# Shaping a minibinder against a Xenorhabdus carrier domain

A phenylalanine projects from a helix of the target, a carrier domain-containing protein from Xenorhabdus, amid aliphatic and acidic side chains. A 94-residue minibinder was modelled against this surface through its helices 1 and 4.

Target sequence: MNKYISVVCEELSAILFIEKNGIDEKSSLINELGADSLDVIDLSFNLSKKLKITMPTKSVFAHANDILPESCLARLLDGDILTHEGKGLLIHSCYRYTEEQLNAINTLGDVFGETNVHNWASLCQAVCESNGKSADEVIIGEIEKYCSGILAKS

Starting binder: SEEEEEEREFAREFLRRFLALILKHAKEDPDVDLEEVERVIARNEEKLRGEVTVEDVEEAIRDLRKVMSERARGSLGMFRELLEYIREEMRRRR

Backbone model:
Amino acid sequence: MNKYISVVCEELSAILFIEKNGIDEKSSLINELGADSLDVIDLSFNLSKKLKITMPTKSVFAHANDILPESCLARLLDGDILTHEGKGLLIHSCYRYTEEQLNAINTLGDVFGETNVHNWASLCQAVCESNGKSADEVIIGEIEKYCSGILAKS
Amino acid sequence: SEEEEEEREFAREFLRRFLALILKHAKEDPDVDLEEVERVIARNEEKLRGEVTVEDVEEAIRDLRKVMSERARGSLGMFRELLEYIREEMRRRR
């Protein structure tokens, strides 16, 4: 078992008062486990403290909106609707969204609802292994790498 | 209106729970001036005596980001996006 998955499950069990063996890596926090925004923030505080990392200050697409030129951003999003390339950003991000999850993700709002234990564990692992980068630095670097890649192929 | 009343009920409950959550984590954080955090919490708790708005919640988040540790600022930064997501989901359920 990935230790980051175990840590996320342990913290969620404590926050939501559910048995740890009732939580698996595909369990979405909000849509399936019933977490609300304060539960997610409680998790974020606990993970930050336990793993000694910083957590993201913005979502992937909020960071993308801040750092990308309009022409690149327009390839990822049509309003709040994710394009094919926008979904590709999620797959290649440190959150490691899967194609299975993307079947239920069409809008930016869907991203929050469908974010699961595997996604949080993947973020934590990437930041811990980043040799001292903050979560924002990891996410920003991945957005830049992904967008350079899609522009090189067009 | 019913939508406005729901929003105020959400904001009051959110503010109460948020301040309690921040205090919990501030007590466990060695990098925080707990006395300063407690003063900011107390100032924002006064808002619970009256009508609470979403703006009051946003102000509380901004105030506490200033006095919490660098590690906590990440978690508090995401609050705004998660708050908007939950408010939108509340509206869709109707």

All structures and outcomes here were computed from models of the interface, not measured. Each variant was compared with its parent, the best design up to that point. Replacements always refer to the binder.

## Glu36Ala

Glu36, in binder helix 2, had no lasting contact with the target. In the Glu36Ala mutant, predicted binding was preserved, and the parent was kept. Alanine made no steady contact either, suggesting that this position lay outside the interface.

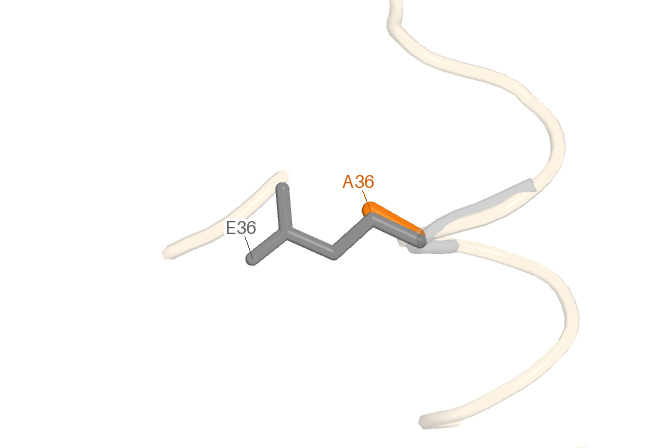
Glu36Ala, with the old side chain gray and the new orange; target residues, blue in close-ups, are too distant to appear. Here and below, any dashes link polar atoms that lie close in one sampled model; the discussion ignores those that don't recur across predictions.

## Gly74Tyr

Gly74, in helix 4, grazed target Met55, Pro56 and Thr57. Here tyrosine kept modelled binding steady and was not adopted. Its ring rested against target Thr54 and Thr57, so this loop apparently had room for bulk without rewarding it.

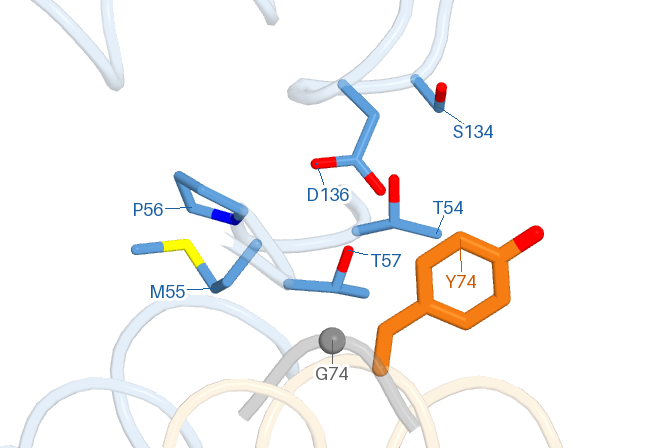
Gly74Tyr beside target Thr54, Met55, Pro56 and Thr57.

## Lys24Gln, Glu70Asn, Ser75Leu and Leu83Phe

Binder Lys24 formed a salt bridge with target Asp42, and Ser75 hydrogen-bonded to target Ser44 and the Phe45 backbone. Glu70 and Leu83 made no steady contact. Against the parent, this variant was predicted to be far worse and was discarded. The bridge and hydrogen bonds disappeared, and binder Leu76 left target Phe45, but no single replacement could be blamed.

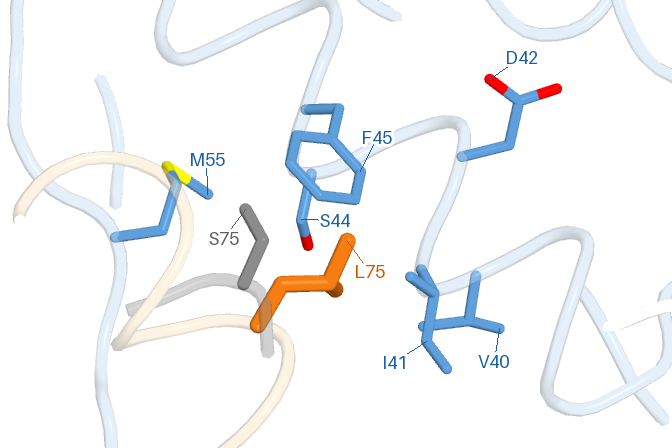
Ser75Leu near target Ile41, Ser44, Phe45 and Met55.

## Arg71Lys, Ala72Gly, Gly74Ala and Leu82Met

Along helix 4, Arg71 touched target Ser48, Ala72 met target Phe45, and Gly74 skimmed the target loop. Leu82 nestled among target Ser37, Val40, Ile41 and Phe112. Once these replacements were made, the binder was expected to grip more tightly, and all were carried forward.

Lys71 now lay along target Ile53 and Thr54, Gly72 and Ala74 made only faint contact, and Met82 kept leucine's partners. The helix may have seated better, although the credit belonged to the group.

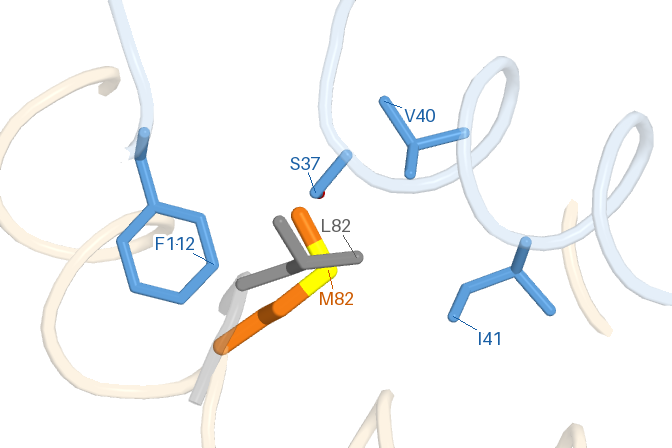
Leu82Met among target Ser37, Val40, Ile41 and Phe112.

## Ile86Pro

Ile86, late in helix 4, leaned on target Ser37. With proline there, binding was judged likely to be comparable, and the parent stood. Proline scarcely reached that serine, and binder Glu89 approached the like-charged target Asp36. Isoleucine's contact probably mattered little, though proline generally strains a helix.

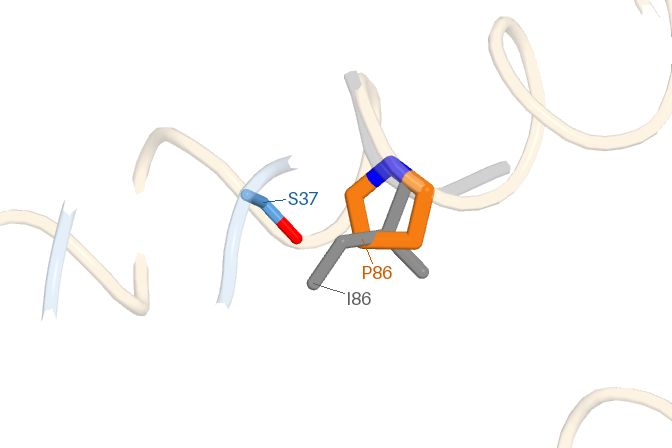
Ile86Pro next to target Ser37.

## Leu21Tyr, Lys24Pro, Leu76Phe and Met82Trp

Binder Leu21 touched target Ile41 and Asp42, and Lys24 paired with that aspartate. Leu76 met target Phe45, while Met82 occupied the patch beside target Phe112. In the combined mutant, predicted binding was greatly diminished, and the parent was retained. The complex could not be modelled reliably, leaving the new contacts unknown. Proline within helix 1 and crowding by the larger rings were both plausible causes.

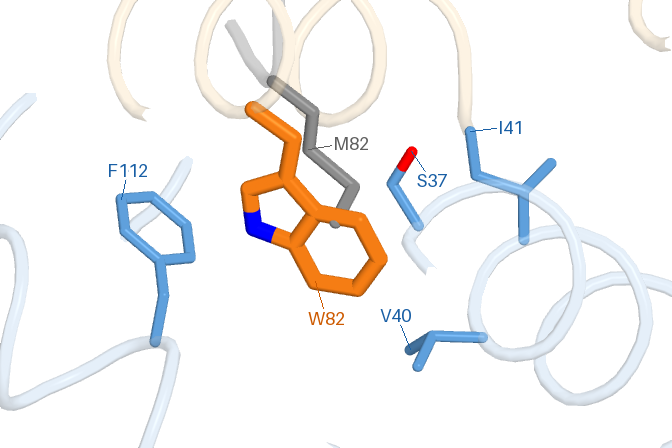
Met82Trp with target Ser37, Val40, Ile41 and Phe112.

## Leu21Thr

Leu21, in helix 1, lay against target Ile41 and Asp42. Here threonine left computed binding about level and was not kept. It touched target Leu38 and Asp42, while binder Phe79 lost contact with that leucine. A partly polar neighborhood may have suited either side chain.

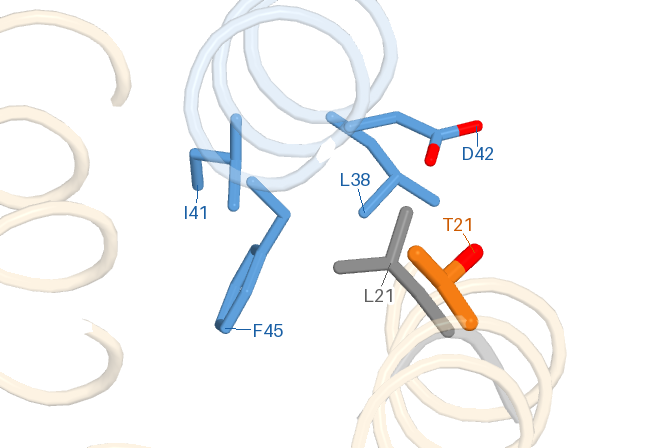
Leu21Thr near target Leu38, Ile41, Asp42 and Phe45.

## Arg17Lys

Arg17, in helix 1, formed salt bridges with target Asp36 and Asp39 and rested on target Leu38. The lysine variant was predicted to be equivalent to the parent, which remained. Lys17 kept only the leucine contact, suggesting that the bridges added little, as is common where water competes for charges.

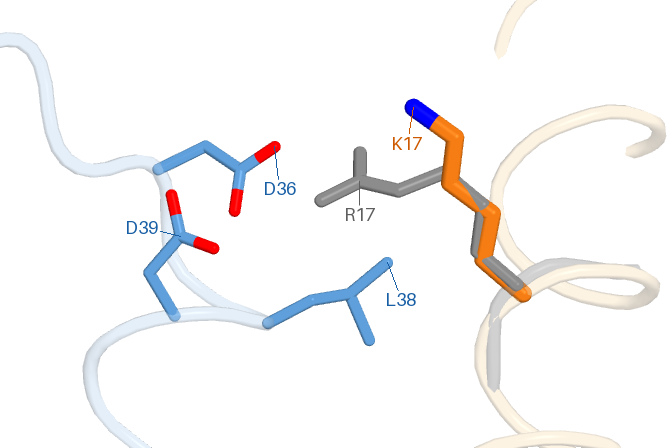
Arg17Lys facing target Asp36, Leu38 and Asp39.

## Met68Phe, Ser75Leu, Ile86Leu and Glu89Leu

Met68, in a binder loop, touched target Phe45, as did Ser75, which also hydrogen-bonded to target Ser44. Ile86 met target Ser37, and Glu89 had no steady partner. Once all were replaced, the expected grip was far looser, and the variant was dropped.

Of the new residues, only Leu75 held a contact, with target Phe45. Binder Lys71 and Leu76 also lost their partners, suggesting that helix 4 had shifted. Leu75 had now appeared in two much poorer variants, but never alone.

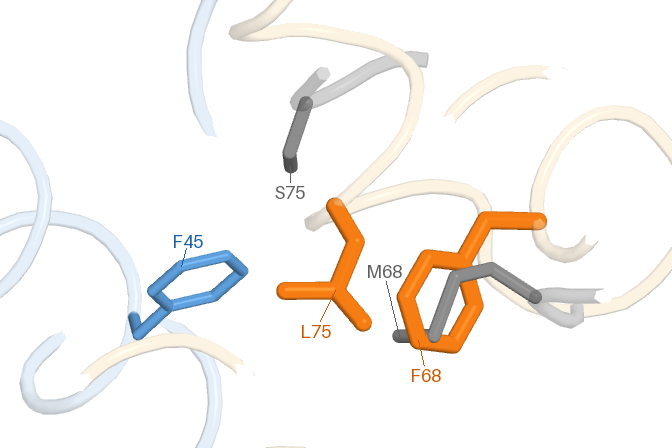
Ser75Leu and Met68Phe near target Phe45, with the old binder overlaid on the new pose.

## Lys71Arg

Lys71 stretched along target Ile53 and Thr54. With arginine restored, binding was expected to be comparable, so lysine stayed. Arg71 kept those contacts and hydrogen-bonded to the backbone of target Lys52. Either long side chain seemed adequate, implying that Arg71Lys alone did not account for the earlier gain.

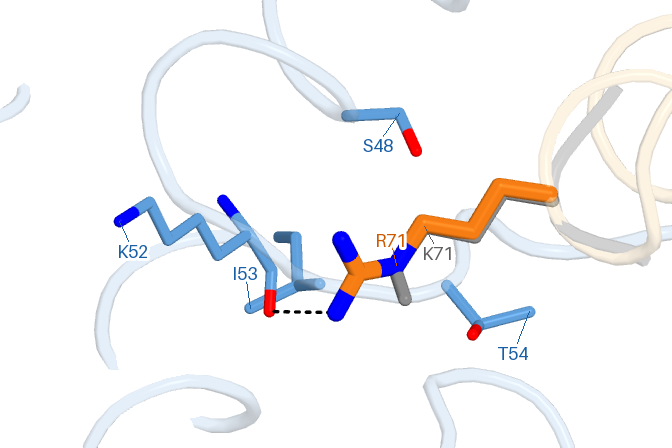
Lys71Arg alongside target Lys52, Ile53 and Thr54.

## Glu81Lys

Glu81, in helix 4, hydrogen-bonded to the side chain and backbone of target Ser59 and touched target Phe112. In the lysine mutant, predicted binding was diminished, and glutamate was retained. Lys81 found no stable partner, and binder Tyr85 lost target Ile30. Lysine cannot accept hydrogen bonds as a carboxylate does, which probably cost this anchor; nearby target Lys58 may also have repelled it.

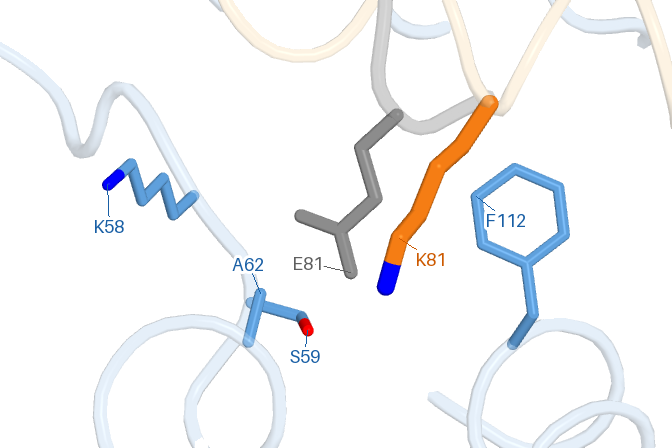
Glu81Lys near target Lys58, Ser59 and Phe112.

## Gly77Tyr

Gly77, in helix 4, only brushed target Thr57. Here tyrosine lowered modelled binding and was rejected. Its ring reached target Pro56, Thr57 and Trp120, but binder Glu81 fitted less snugly against target Ser59, and binder Arg17 lost its bridge to target Asp39. The bulk may have nudged the binder out of position.

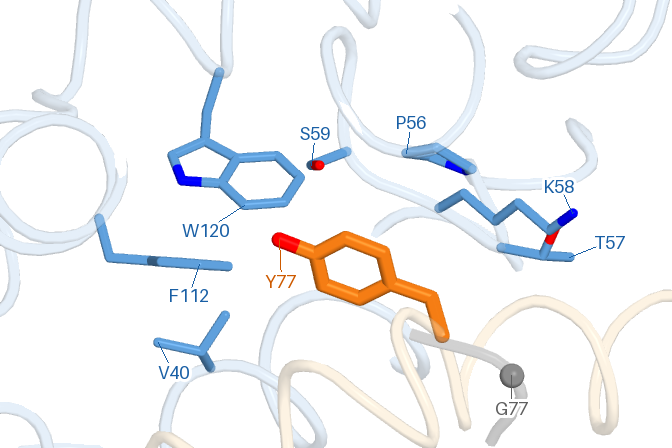
Gly77Tyr against target Pro56, Thr57 and Trp120.

## Ser75Val

Ser75 hydrogen-bonded to target Ser44 and lay against target Phe45. The valine variant was predicted to bind better and became the parent. Val75 gave up the hydrogen bond but reached target Ile41 and Met55 as well as serine's partners. Binder Phe18 also gained target Ile41, and Leu21 gained target Leu38. A compact, branched side chain probably filled this largely nonpolar hollow more completely.

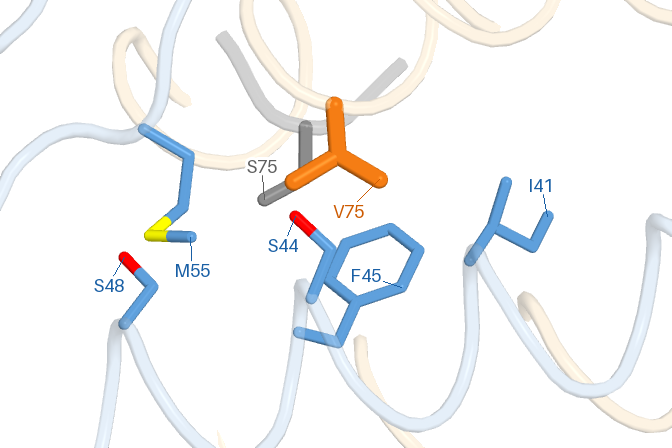
Ser75Val among target Ile41, Ser44, Phe45 and Met55.

## Gly77Val, Phe79Ile, Glu81Asp and Met82Phe

Binder Gly77 skimmed target Thr57, and Phe79 covered target Ser37, Leu38 and Ile41. Glu81 hydrogen-bonded to target Ser59, and Met82 touched target Ser37, Val40 and Phe112. Once these replacements were made, the binder was expected to hold far more loosely, and none was kept.

Val77 and Phe82 both made contact, but Ile79 retained only target Ile41, and the shorter Asp81 lost the hydrogen bonds. Those losses plausibly contributed, although the effects could not be separated.

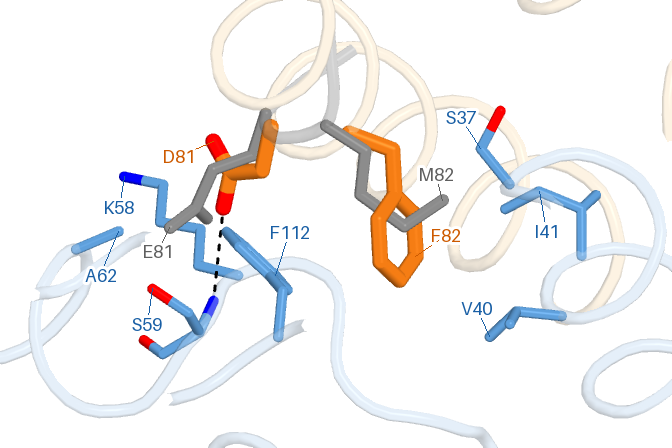
Met82Phe and Glu81Asp near target Val40, Ile41, Ser59 and Phe112.

## Phe14Thr

Phe14, in helix 1, rested on target Leu38. With threonine there, binding was judged likely to be better, and the replacement was carried forward. Thr14 hardly touched the leucine, binder Leu21 lost it, and binder Val75 lost target Met55. Far away, binder Arg92 gained a salt bridge with target Asp80. These contacts did not clearly explain the improvement.

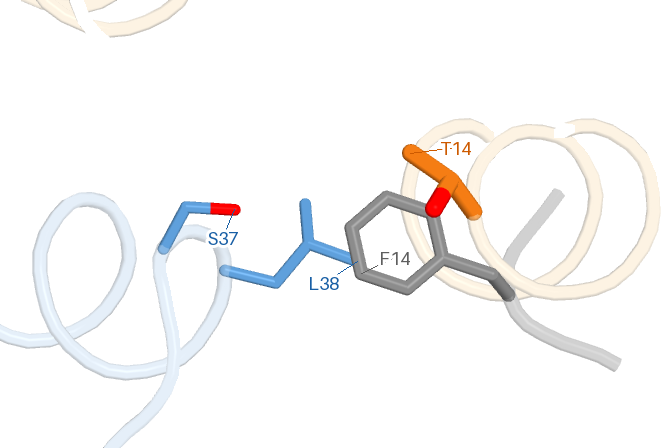
Phe14Thr beside target Ser37 and Leu38.

## Arg92His

Arg92, near the end of helix 4, paired with target Asp80. In the histidine mutant, predicted binding was preserved, and the parent stood. His92 made no lasting contact, so the bridge seemed dispensable and an unlikely source of the preceding gain.

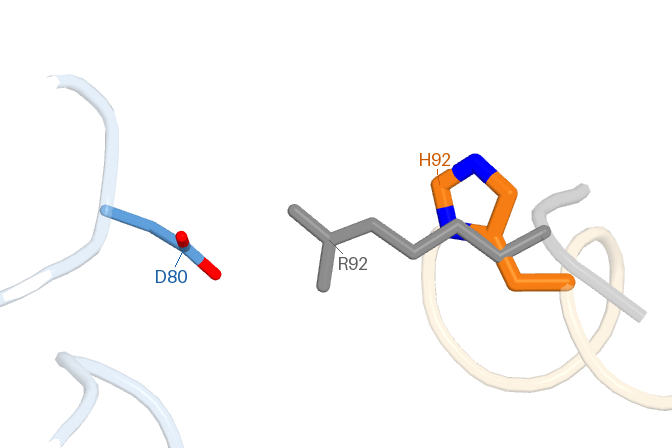
Arg92His opposite target Asp80.

## Lys71Arg with Thr14 and Val75

In this parent, Lys71 ran along target Lys52, Ile53 and Thr54. Here arginine again kept computed binding steady and was not adopted. It added a hydrogen bond to the backbone of target Lys52, which perhaps merely replaced one to water.

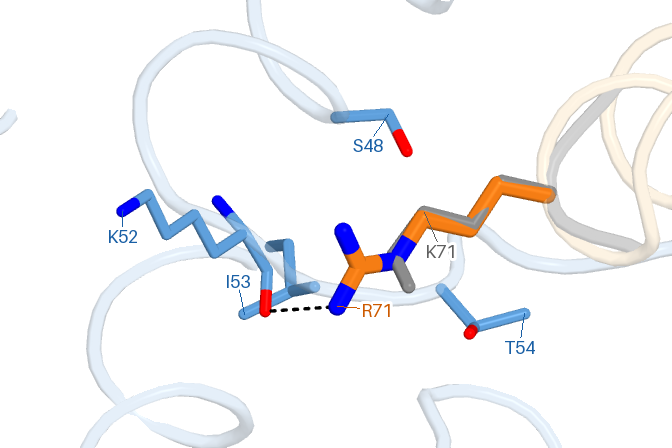
Lys71Arg near target Ser48, Lys52, Ile53 and Thr54.

## Val75His

Val75 sat against target Ile41, Ser44 and Phe45. Against the parent, the histidine variant was predicted to be equivalent, and valine stayed. His75 lost target Ile41 but touched target Met55 and Phe45 and hydrogen-bonded to target Ser44. The exchange apparently balanced, suggesting that a polar ring could also fill the hollow.

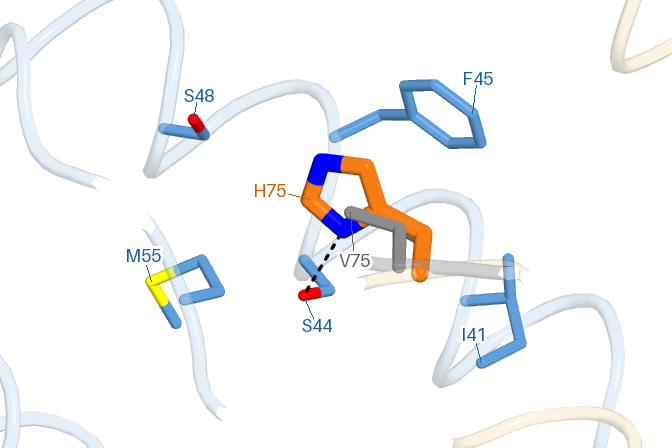
Val75His among target Ile41, Ser44, Phe45 and Met55.

## What the target favors

The best design carried Phe14Thr, Arg71Lys, Ala72Gly, Gly74Ala, Ser75Val and Leu82Met. Its interface was modelled with confidence, and it was predicted to bind far better than the starting design.

Final binder: SEEEEEEREFARETLRRFLALILKHAKEDPDVDLEEVERVIARNEEKLRGEVTVEDVEEAIRDLRKVMSEKGRAVLGMFREMLEYIREEMRRRR

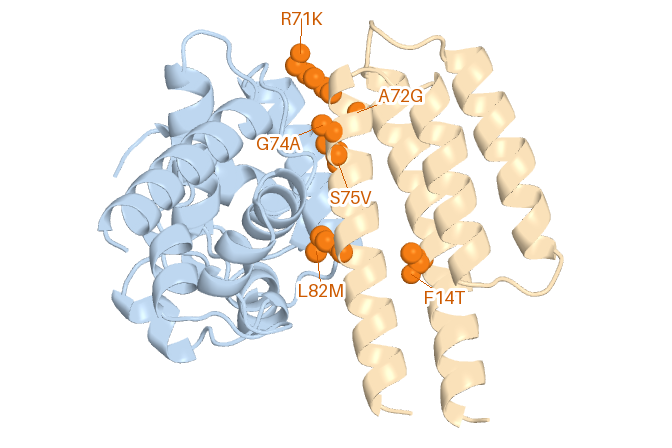
The final complex, with the target pale blue, the binder pale orange and the replaced side chains as orange spheres.

The predictions favored a largely nonpolar core. Binder Phe18 and Phe79 covered target Leu38 and Ile41; binder Ile22, His25 and Met68 surrounded target Phe45; and binder Met82 and Tyr85 met target Phe112. None of these was varied alone. The clearest preferences were for valine, or comparably histidine, at binder position 75, glutamate at 81 to hydrogen-bond with target Ser59, and threonine over phenylalanine at 14.

Basic binder residues lined the target's acidic side, including Lys24 at target Asp42, although the salt bridges from binder positions 17 and 92 appeared optional. Binder position 71 accepted lysine or arginine, and 21 and 74 tolerated changes in size.

The predictions argued against lysine at binder position 81 and tyrosine at 77. Leucine at 75, proline at 24 and isoleucine at 79 were suspect only as members of poorly performing combinations. Filling the hollow beside target Phe45 while preserving the anchor at target Ser59 seemed more valuable than adding contacts around the rim.